User: Here is a 69-residue minibinder for the translocation protein TolB.

Target sequence: MPLEGSSQQLPAPPAGVQQRRLTHSRGVALQPRHWLRAAPDGSQIAFLMADAAEVIQLWTVSPNGGEPRQITRLSHSIQSAFSWHPDGQAIAFICDNSVMRCDVESGACQRLTRRTEEAPSGDAVVWSPDGTQIAYMREVNGWRQLFTVAAVTA

Starting design: MSIEIKARVDSFNASEKVKKEILEILETLEDAGKILYADDIDYWRTKSGINLVVTIVNGEDPWKFEFKD

This is the structural model for those sequences.
Amino acid sequence: MPLEGSSQQLPAPPAGVQQRRLTHSRGVALQPRHWLRAAPDGSQIAFLMADAAEVIQLWTVSPNGGEPRQITRLSHSIQSAFSWHPDGQAIAFICDNSVMRCDVESGACQRLTRRTEEAPSGDAVVWSPDGTQIAYMREVNGWRQLFTVAAVTA
Amino acid sequence: MSIEIKARVDSFNASEKVKKEILEILETLEDAGKILYADDIDYWRTKSGINLVVTIVNGEDPWKFEFKD
Repeated sequence: MPLEGSSQQLPAPPAGVQQRRLTHSRGVALQPRHWLRAAPDGSQIAFLMADAAEVIQLWTVSPNGGEPRQITRLSHSIQSAFSWHPDGQAIAFICDNSVMRCDVESGACQRLTRRTEEAPSGDAVVWSPDGTQIAYMREVNGWRQLFTVAAVTA
Repeated sequence: MSIEIKARVDSFNASEKVKKEILEILETLEDAGKILYADDIDYWRTKSGINLVVTIVNGEDPWKFEFKD
């Protein structure tokens, strides 16, 4: 059980450096390999956190602190690191043994690959620089192989 | 300090002064048991400098640090 918004205080930073605690709620629960990543323009910070049903969802918080906002409402936990689309409007990840993308504003998710018996690798899900493709990895005959998928379904 | 954290900070698009300040903070946090991995940090540039965000272990709240650069 995560510590409920503990009264943590960090050591003083070097002179001229400002520090700010970003959340004060019951908890941004620590996840193994949770990833806290800023949107490309710094407008939001995304991270993984379990919801009330203990399903790992995607959330955002203002870089100026405040209440986290739940983005996804998936029926299965997110299985991977995630990455922001270059334009900051979408996030890609692995869920339900599939590569998915999620619209950050609406929370609408789109399955981009067919669900498979084994999940794609959770270590890398990366947008192309132009945002049109997503790279991911699978093990094939004992070796990791790189794949890509168009960022939108047909 | 872990080599992975040092390498991550070395790759930042920031001045050597700011990178040094970041490493000082991260070393202090690591010594206090507050961070473990290079994946615990991220950063972005602003008009006036750099923002660094840090995931704190054990479910504690994350923090942001602001640097002029």

How does it sit?

Reply: The structures and binding effects described here all come from computation rather than measurement. The binder's third strand runs along TolB's Gln18 to Leu22, pairing backbone to backbone. Its second helix rests on TolB's Leu10, Pro11 and Pro14. Binder Asp39, Asp42 and Trp44 cover another patch, around TolB's Trp35 to Ala38.

User: What happens with Asp42 to Gln, in the binder's first strand?

Reply: Predicted affinity decreases. Asp42 lies against TolB's Arg37 and hydrogen-bonds to the backbone of its Ala38. The Gln design has no reliable pose, so its contacts cannot explain the result. The starting design remains the baseline.

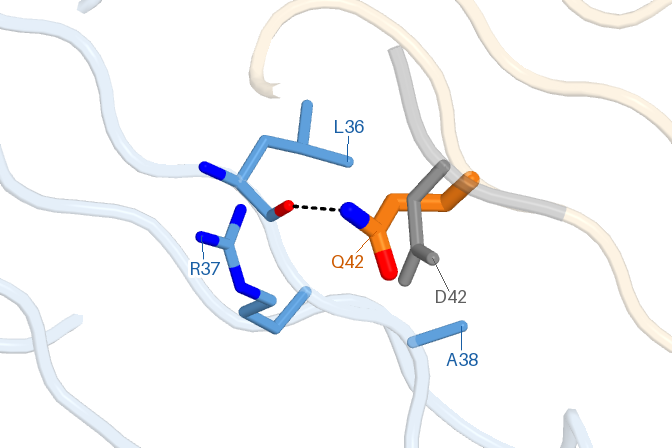
Asp42 to Gln near TolB's Leu36, Arg37 and Ala38, with the old side chain gray, the new one orange and target residues blue. Here and below, any dashes link polar atoms that lie close in one sampled model; the text follows the consensus of the predictions, so the two can differ.

User: And Asp39 to Asn, in a binder loop?

Reply: Predicted binding is about the same. Asn gives up Asp's salt bridges to TolB's Arg33 and Arg37 but adds a backbone hydrogen bond with its Leu36. These changes may cancel, and the mutation is not kept.

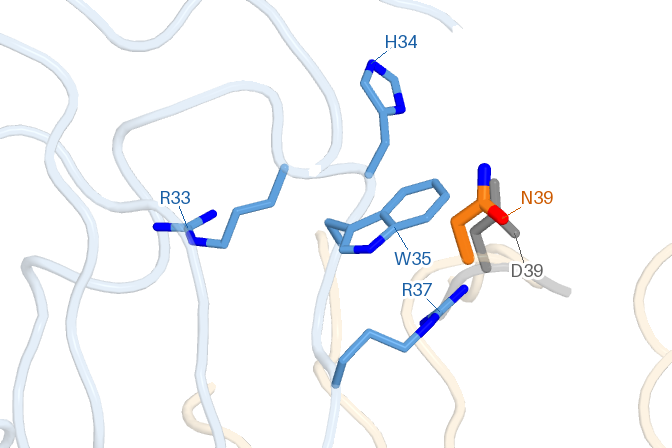
Asp39 to Asn beside TolB's Arg33, His34, Trp35 and Arg37.

User: What about Lys64 to Leu, in the third strand?

Reply: This design is predicted to bind better and becomes the baseline. Lys hydrogen-bonds to TolB's Pro63 and Asn64 but holds a positive charge near its Arg20. Leu loses those bonds while retaining the strand pairing and the packing on TolB's Leu22 and Pro63. Binder Glu66 also gains a salt bridge with Arg20. An uncharged, greasy side chain probably suits this spot.

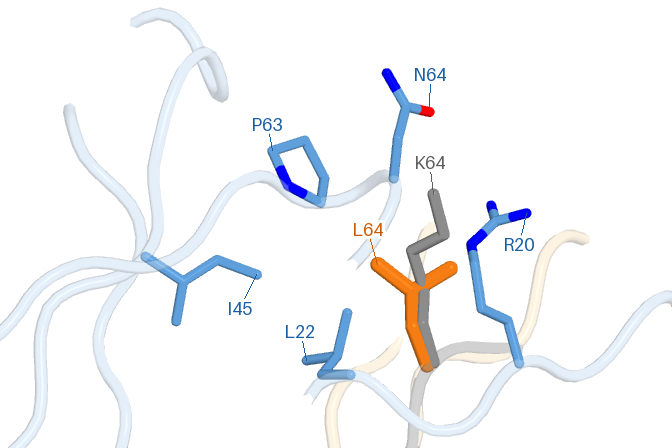
Lys64 to Leu among TolB's Arg20, Leu22, Ile45, Pro63 and Asn64.

User: How does Leu64 to Tyr compare?

Reply: It brings a large predicted loss, so Leu stays. No dependable pose emerges. The ring may be too bulky for the space Leu fills beside TolB's Leu22 and Pro63, though that is an inference.

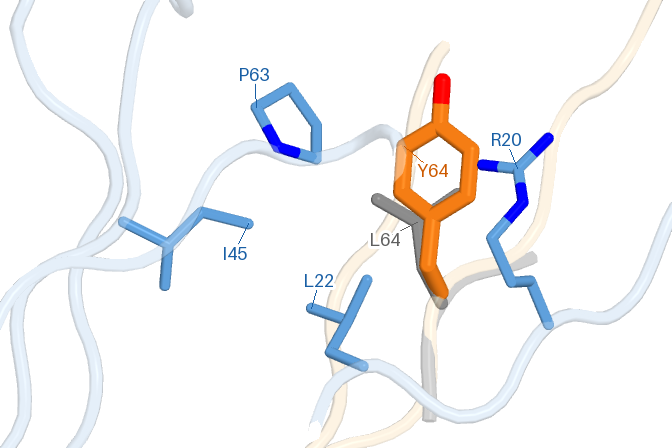
Leu64 to Tyr with TolB's Arg20, Leu22, Ile45 and Pro63.

User: What does Trp44 to Leu do in the first strand?

Reply: It is expected to hurt badly and is dropped. Trp spreads across TolB's Ala38, Gly42, Ile45 and Pro63. The Leu design cannot be placed with confidence, but a smaller side chain plausibly fails to cover that surface.

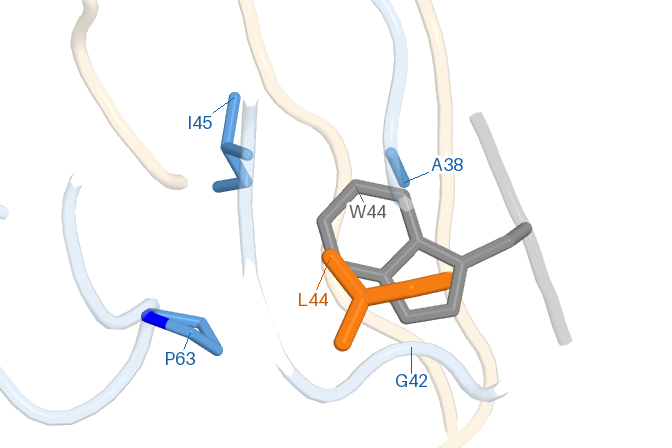
Trp44 to Leu by TolB's Ala38, Gly42, Ile45 and Pro63.

User: And Asp61 to Pro, in the third strand?

Reply: The design is predicted to bind worse, so Asp stays. Asp forms a salt bridge with TolB's Arg21 and hydrogen bonds with its Gln8, Thr23 and Ser25. Pro merely rests against Arg21 and Thr23. It has neither a charge nor a backbone NH, and losing that polar network is the likely cost.

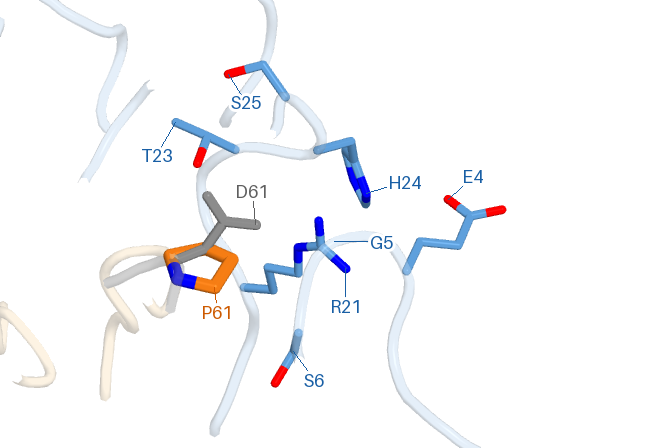
Asp61 to Pro near TolB's Arg21, Thr23, His24 and Ser25.

User: What about its neighbor, Pro62 to Ile?

Reply: Predicted affinity increases, making this the baseline. Ile keeps Pro's backbone bond with TolB's Leu22 and its packing on Leu22 and Leu36. It also reaches the target's Phe47 and Thr23, forming a backbone hydrogen bond to the latter. Fuller hydrophobic packing seems to outweigh the contacts that binder Glu60 and Asp61 lose with TolB's Gln8.

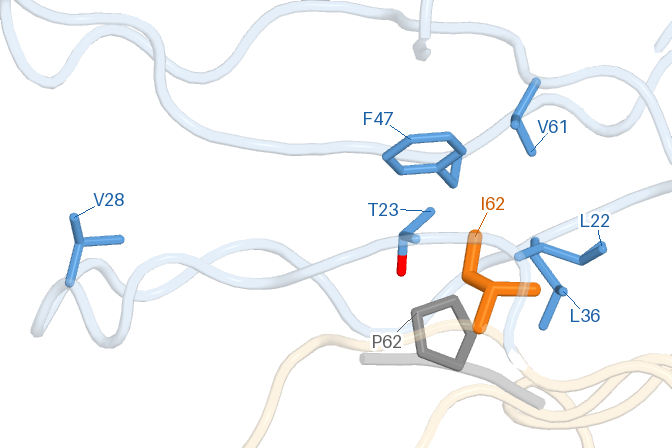
Pro62 to Ile among TolB's Leu22, Thr23, Leu36 and Phe47.

User: How does Leu64 to Ser fare?

Reply: It is predicted to diminish binding and is not kept. Like Leu, Ser pairs with the backbone of TolB's Arg20 and touches its Leu22, so the contacts alone do not explain the drop. A small polar side chain presumably buries less hydrophobic surface.

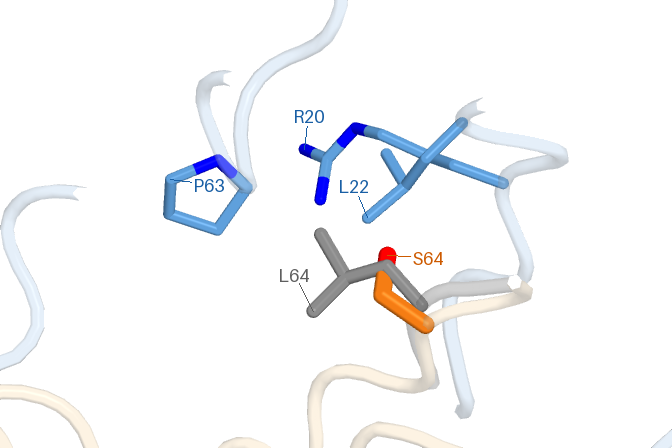
Leu64 to Ser beside TolB's Arg20, Leu22 and Pro63.

User: And Phe65 to Val, further along that strand?

Reply: The result is a predicted loss, and Phe stays. Its ring lies against TolB's Val17 and Gln19, whereas Val only grazes that stretch. Val suits strands in general but appears too short here.

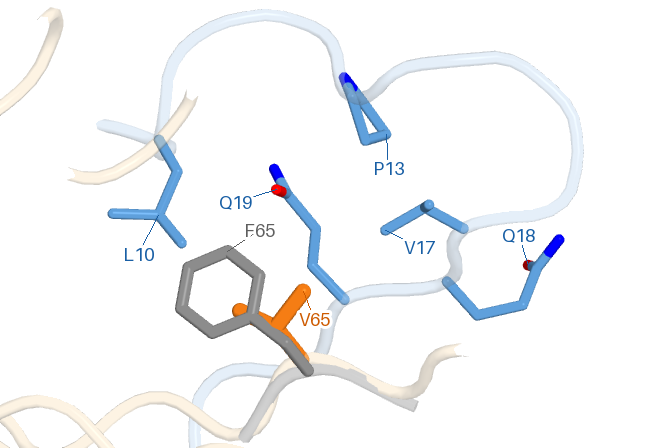
Phe65 to Val near TolB's Val17, Gln18 and Gln19.

User: What happens with Trp44 to Glu?

Reply: Predicted affinity decreases sharply, leaving the baseline unchanged. Glu touches only TolB's Gly42, giving up Trp's contacts with Ala38, Ile45 and Pro63. Since Leu also fails here, the missing broad ring probably matters beyond any penalty for charge.

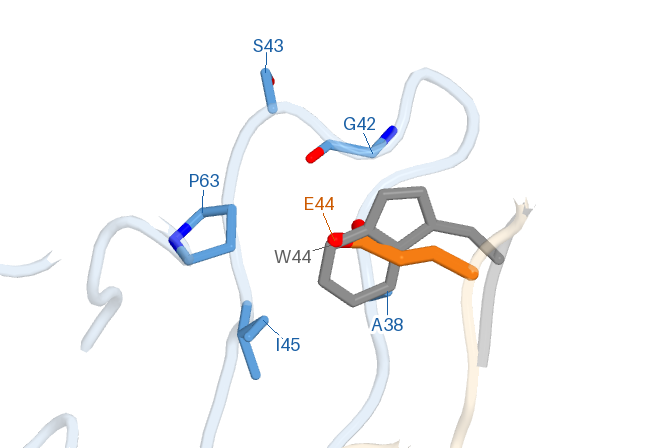
Trp44 to Glu by TolB's Ala38, Gly42, Ile45 and Pro63.

User: What does Asp39 to Asn do on the present baseline?

Reply: Here it is expected to help, and it is carried forward. Both residues touch TolB's Trp35. Asn trades the salt bridge with TolB's Arg37 for backbone hydrogen bonds with Leu36 and Arg37, and binder Asp40 gains a bond to the target's Trp35 backbone. Asp39 has no bridge to TolB's Arg33 in this baseline, so there may be less to lose than before. A mutation's effect can depend on the rest of the design.

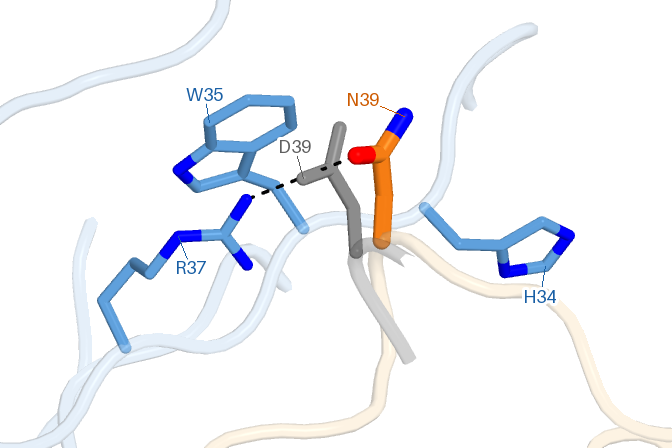
Asp39 to Asn beside TolB's His34, Trp35 and Arg37.

User: And Leu52 to Arg, in the second strand?

Reply: It is predicted to boost binding and joins the baseline. Leu makes no consistent target contact, while the longer Arg hydrogen-bonds to TolB's Asn64, despite approaching the like-charged Arg20. Nearby, binder Val54 takes over from Val53 in packing on TolB's Leu36 and Ile45. Either the new bond or that shift could account for the gain.

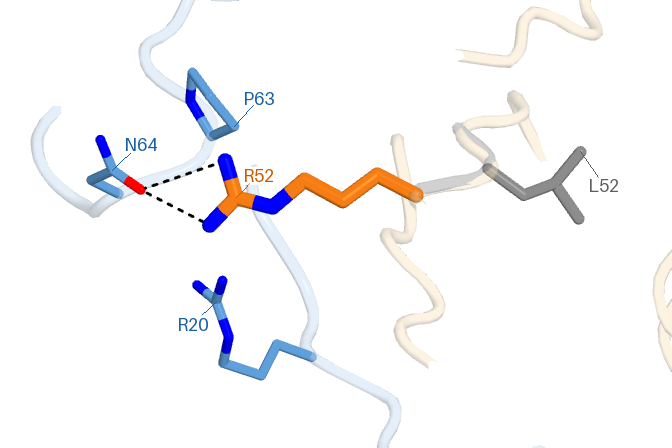
Leu52 to Arg near TolB's Arg20, Pro63 and Asn64.

User: What about Ile25 to Tyr, in the second helix?

Reply: Predicted affinity holds about level, so Ile stays. Ile touches TolB's Pro14 and Val17, while Tyr lies on its Pro13 and Pro14 and hydrogen-bonds to its Gln19. However, binder Thr28 loses contact with TolB's Pro11, and binder Phe65 with Val17. It looks like an even exchange.

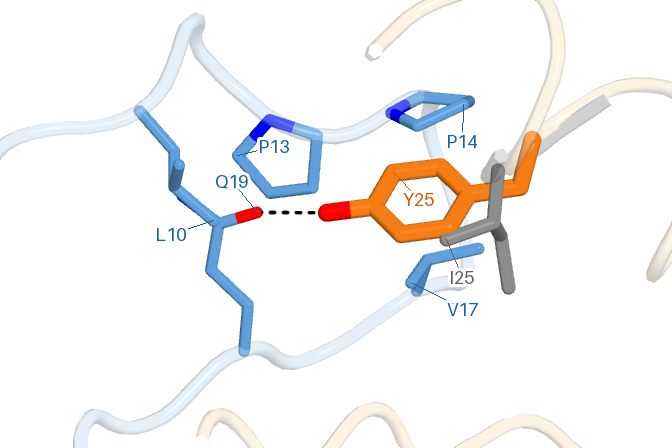
Ile25 to Tyr among TolB's Pro13, Pro14, Val17 and Gln19.

User: How does Leu64 to Ile compare?

Reply: There is no clear predicted difference, and Leu is retained. Ile preserves the strand pairing and the contacts with TolB's Leu22 and Pro63, and also leans on its Arg20. Either medium-sized aliphatic side chain seems to fit.

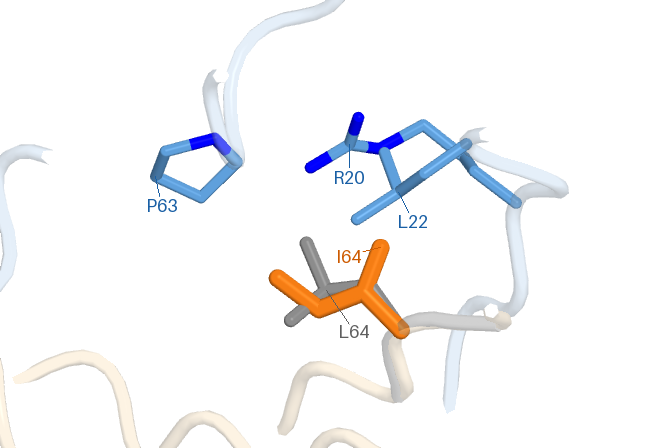
Leu64 to Ile with TolB's Arg20, Leu22 and Pro63.

User: What does Asp42 to Gln do on this baseline?

Reply: It is again predicted to bind worse, so Asp stays. Gln still touches TolB's Arg37 but hydrogen-bonds to the backbone of Leu36 instead of Ala38. Binder Asn39 loses its own bond to Leu36, and binder Asp40 its bond to TolB's His34. The longer side chain may disrupt the neighboring loop's network.

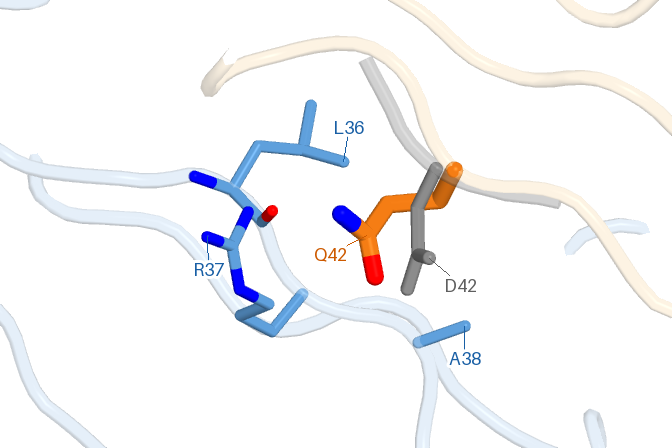
Asp42 to Gln near TolB's Leu36, Arg37 and Ala38.

User: And Tyr37 to His, in that binder loop?

Reply: Predicted binding is essentially unchanged, and Tyr stays. Both rings rest on TolB's His34, which binder Asn39 also touches after the mutation. Either ring appears adequate.

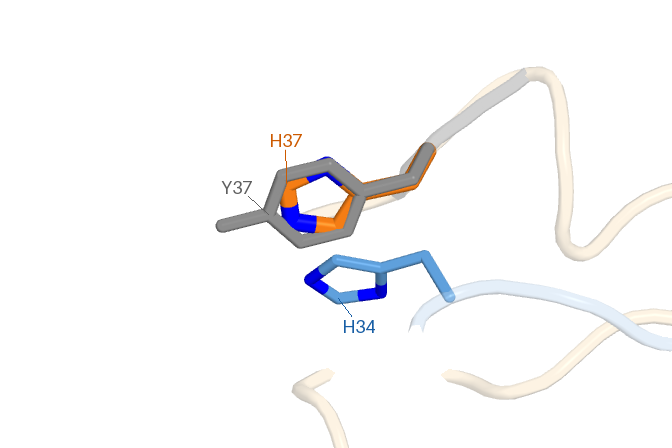
Tyr37 to His beside TolB's His34.

User: Which design is best overall?

Reply: It is the one combining Lys64 to Leu, Pro62 to Ile, Asp39 to Asn and Leu52 to Arg. It is predicted to bind far better than the starting design, with a confidently modelled interface.

Final design: MSIEIKARVDSFNASEKVKKEILEILETLEDAGKILYANDIDYWRTKSGINRVVTIVNGEDIWLFEFKD

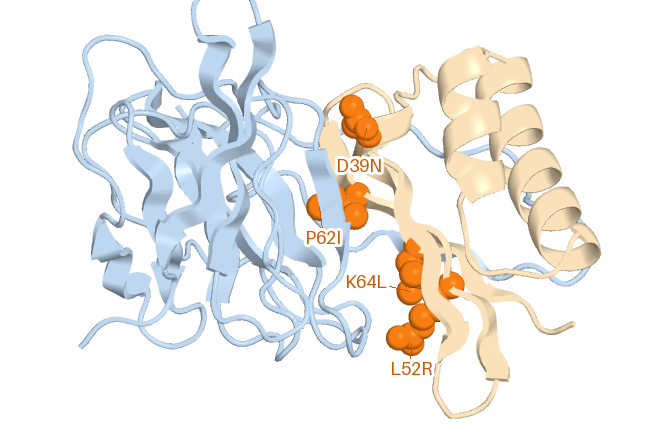
The whole final complex, with TolB pale blue, the binder pale orange and side chains that differ from the start as orange spheres.

User: What does this target want from a binder?

Reply: The predictions favor a strand paired with TolB's Gln18 to Leu22 and lined with well-fitting hydrophobic side chains. That means Ile at binder position 62, reaching TolB's Leu36 and Phe47, Leu or Ile at 64 against its Leu22 and Pro63, and Phe at 65 over its Val17. Binder Trp44 supplies a broad ring for the patch around TolB's Ile45.

Around these, the favored polar residues are binder Asp61 by TolB's Arg21, Asp42 by its Ala38 backbone and Arg52 by its Asn64. Binder Asn39 is favored too, though only once positions 62 and 64 have changed. Binder positions 25 and 37 tolerate the alternatives tried.

The predictions argue against replacing Trp44 with Leu or Glu, shrinking Phe65 to Val, placing Pro at 61 or lengthening Asp42 to Gln. At binder position 64, they disfavor charged Lys, small polar Ser and especially bulky Tyr.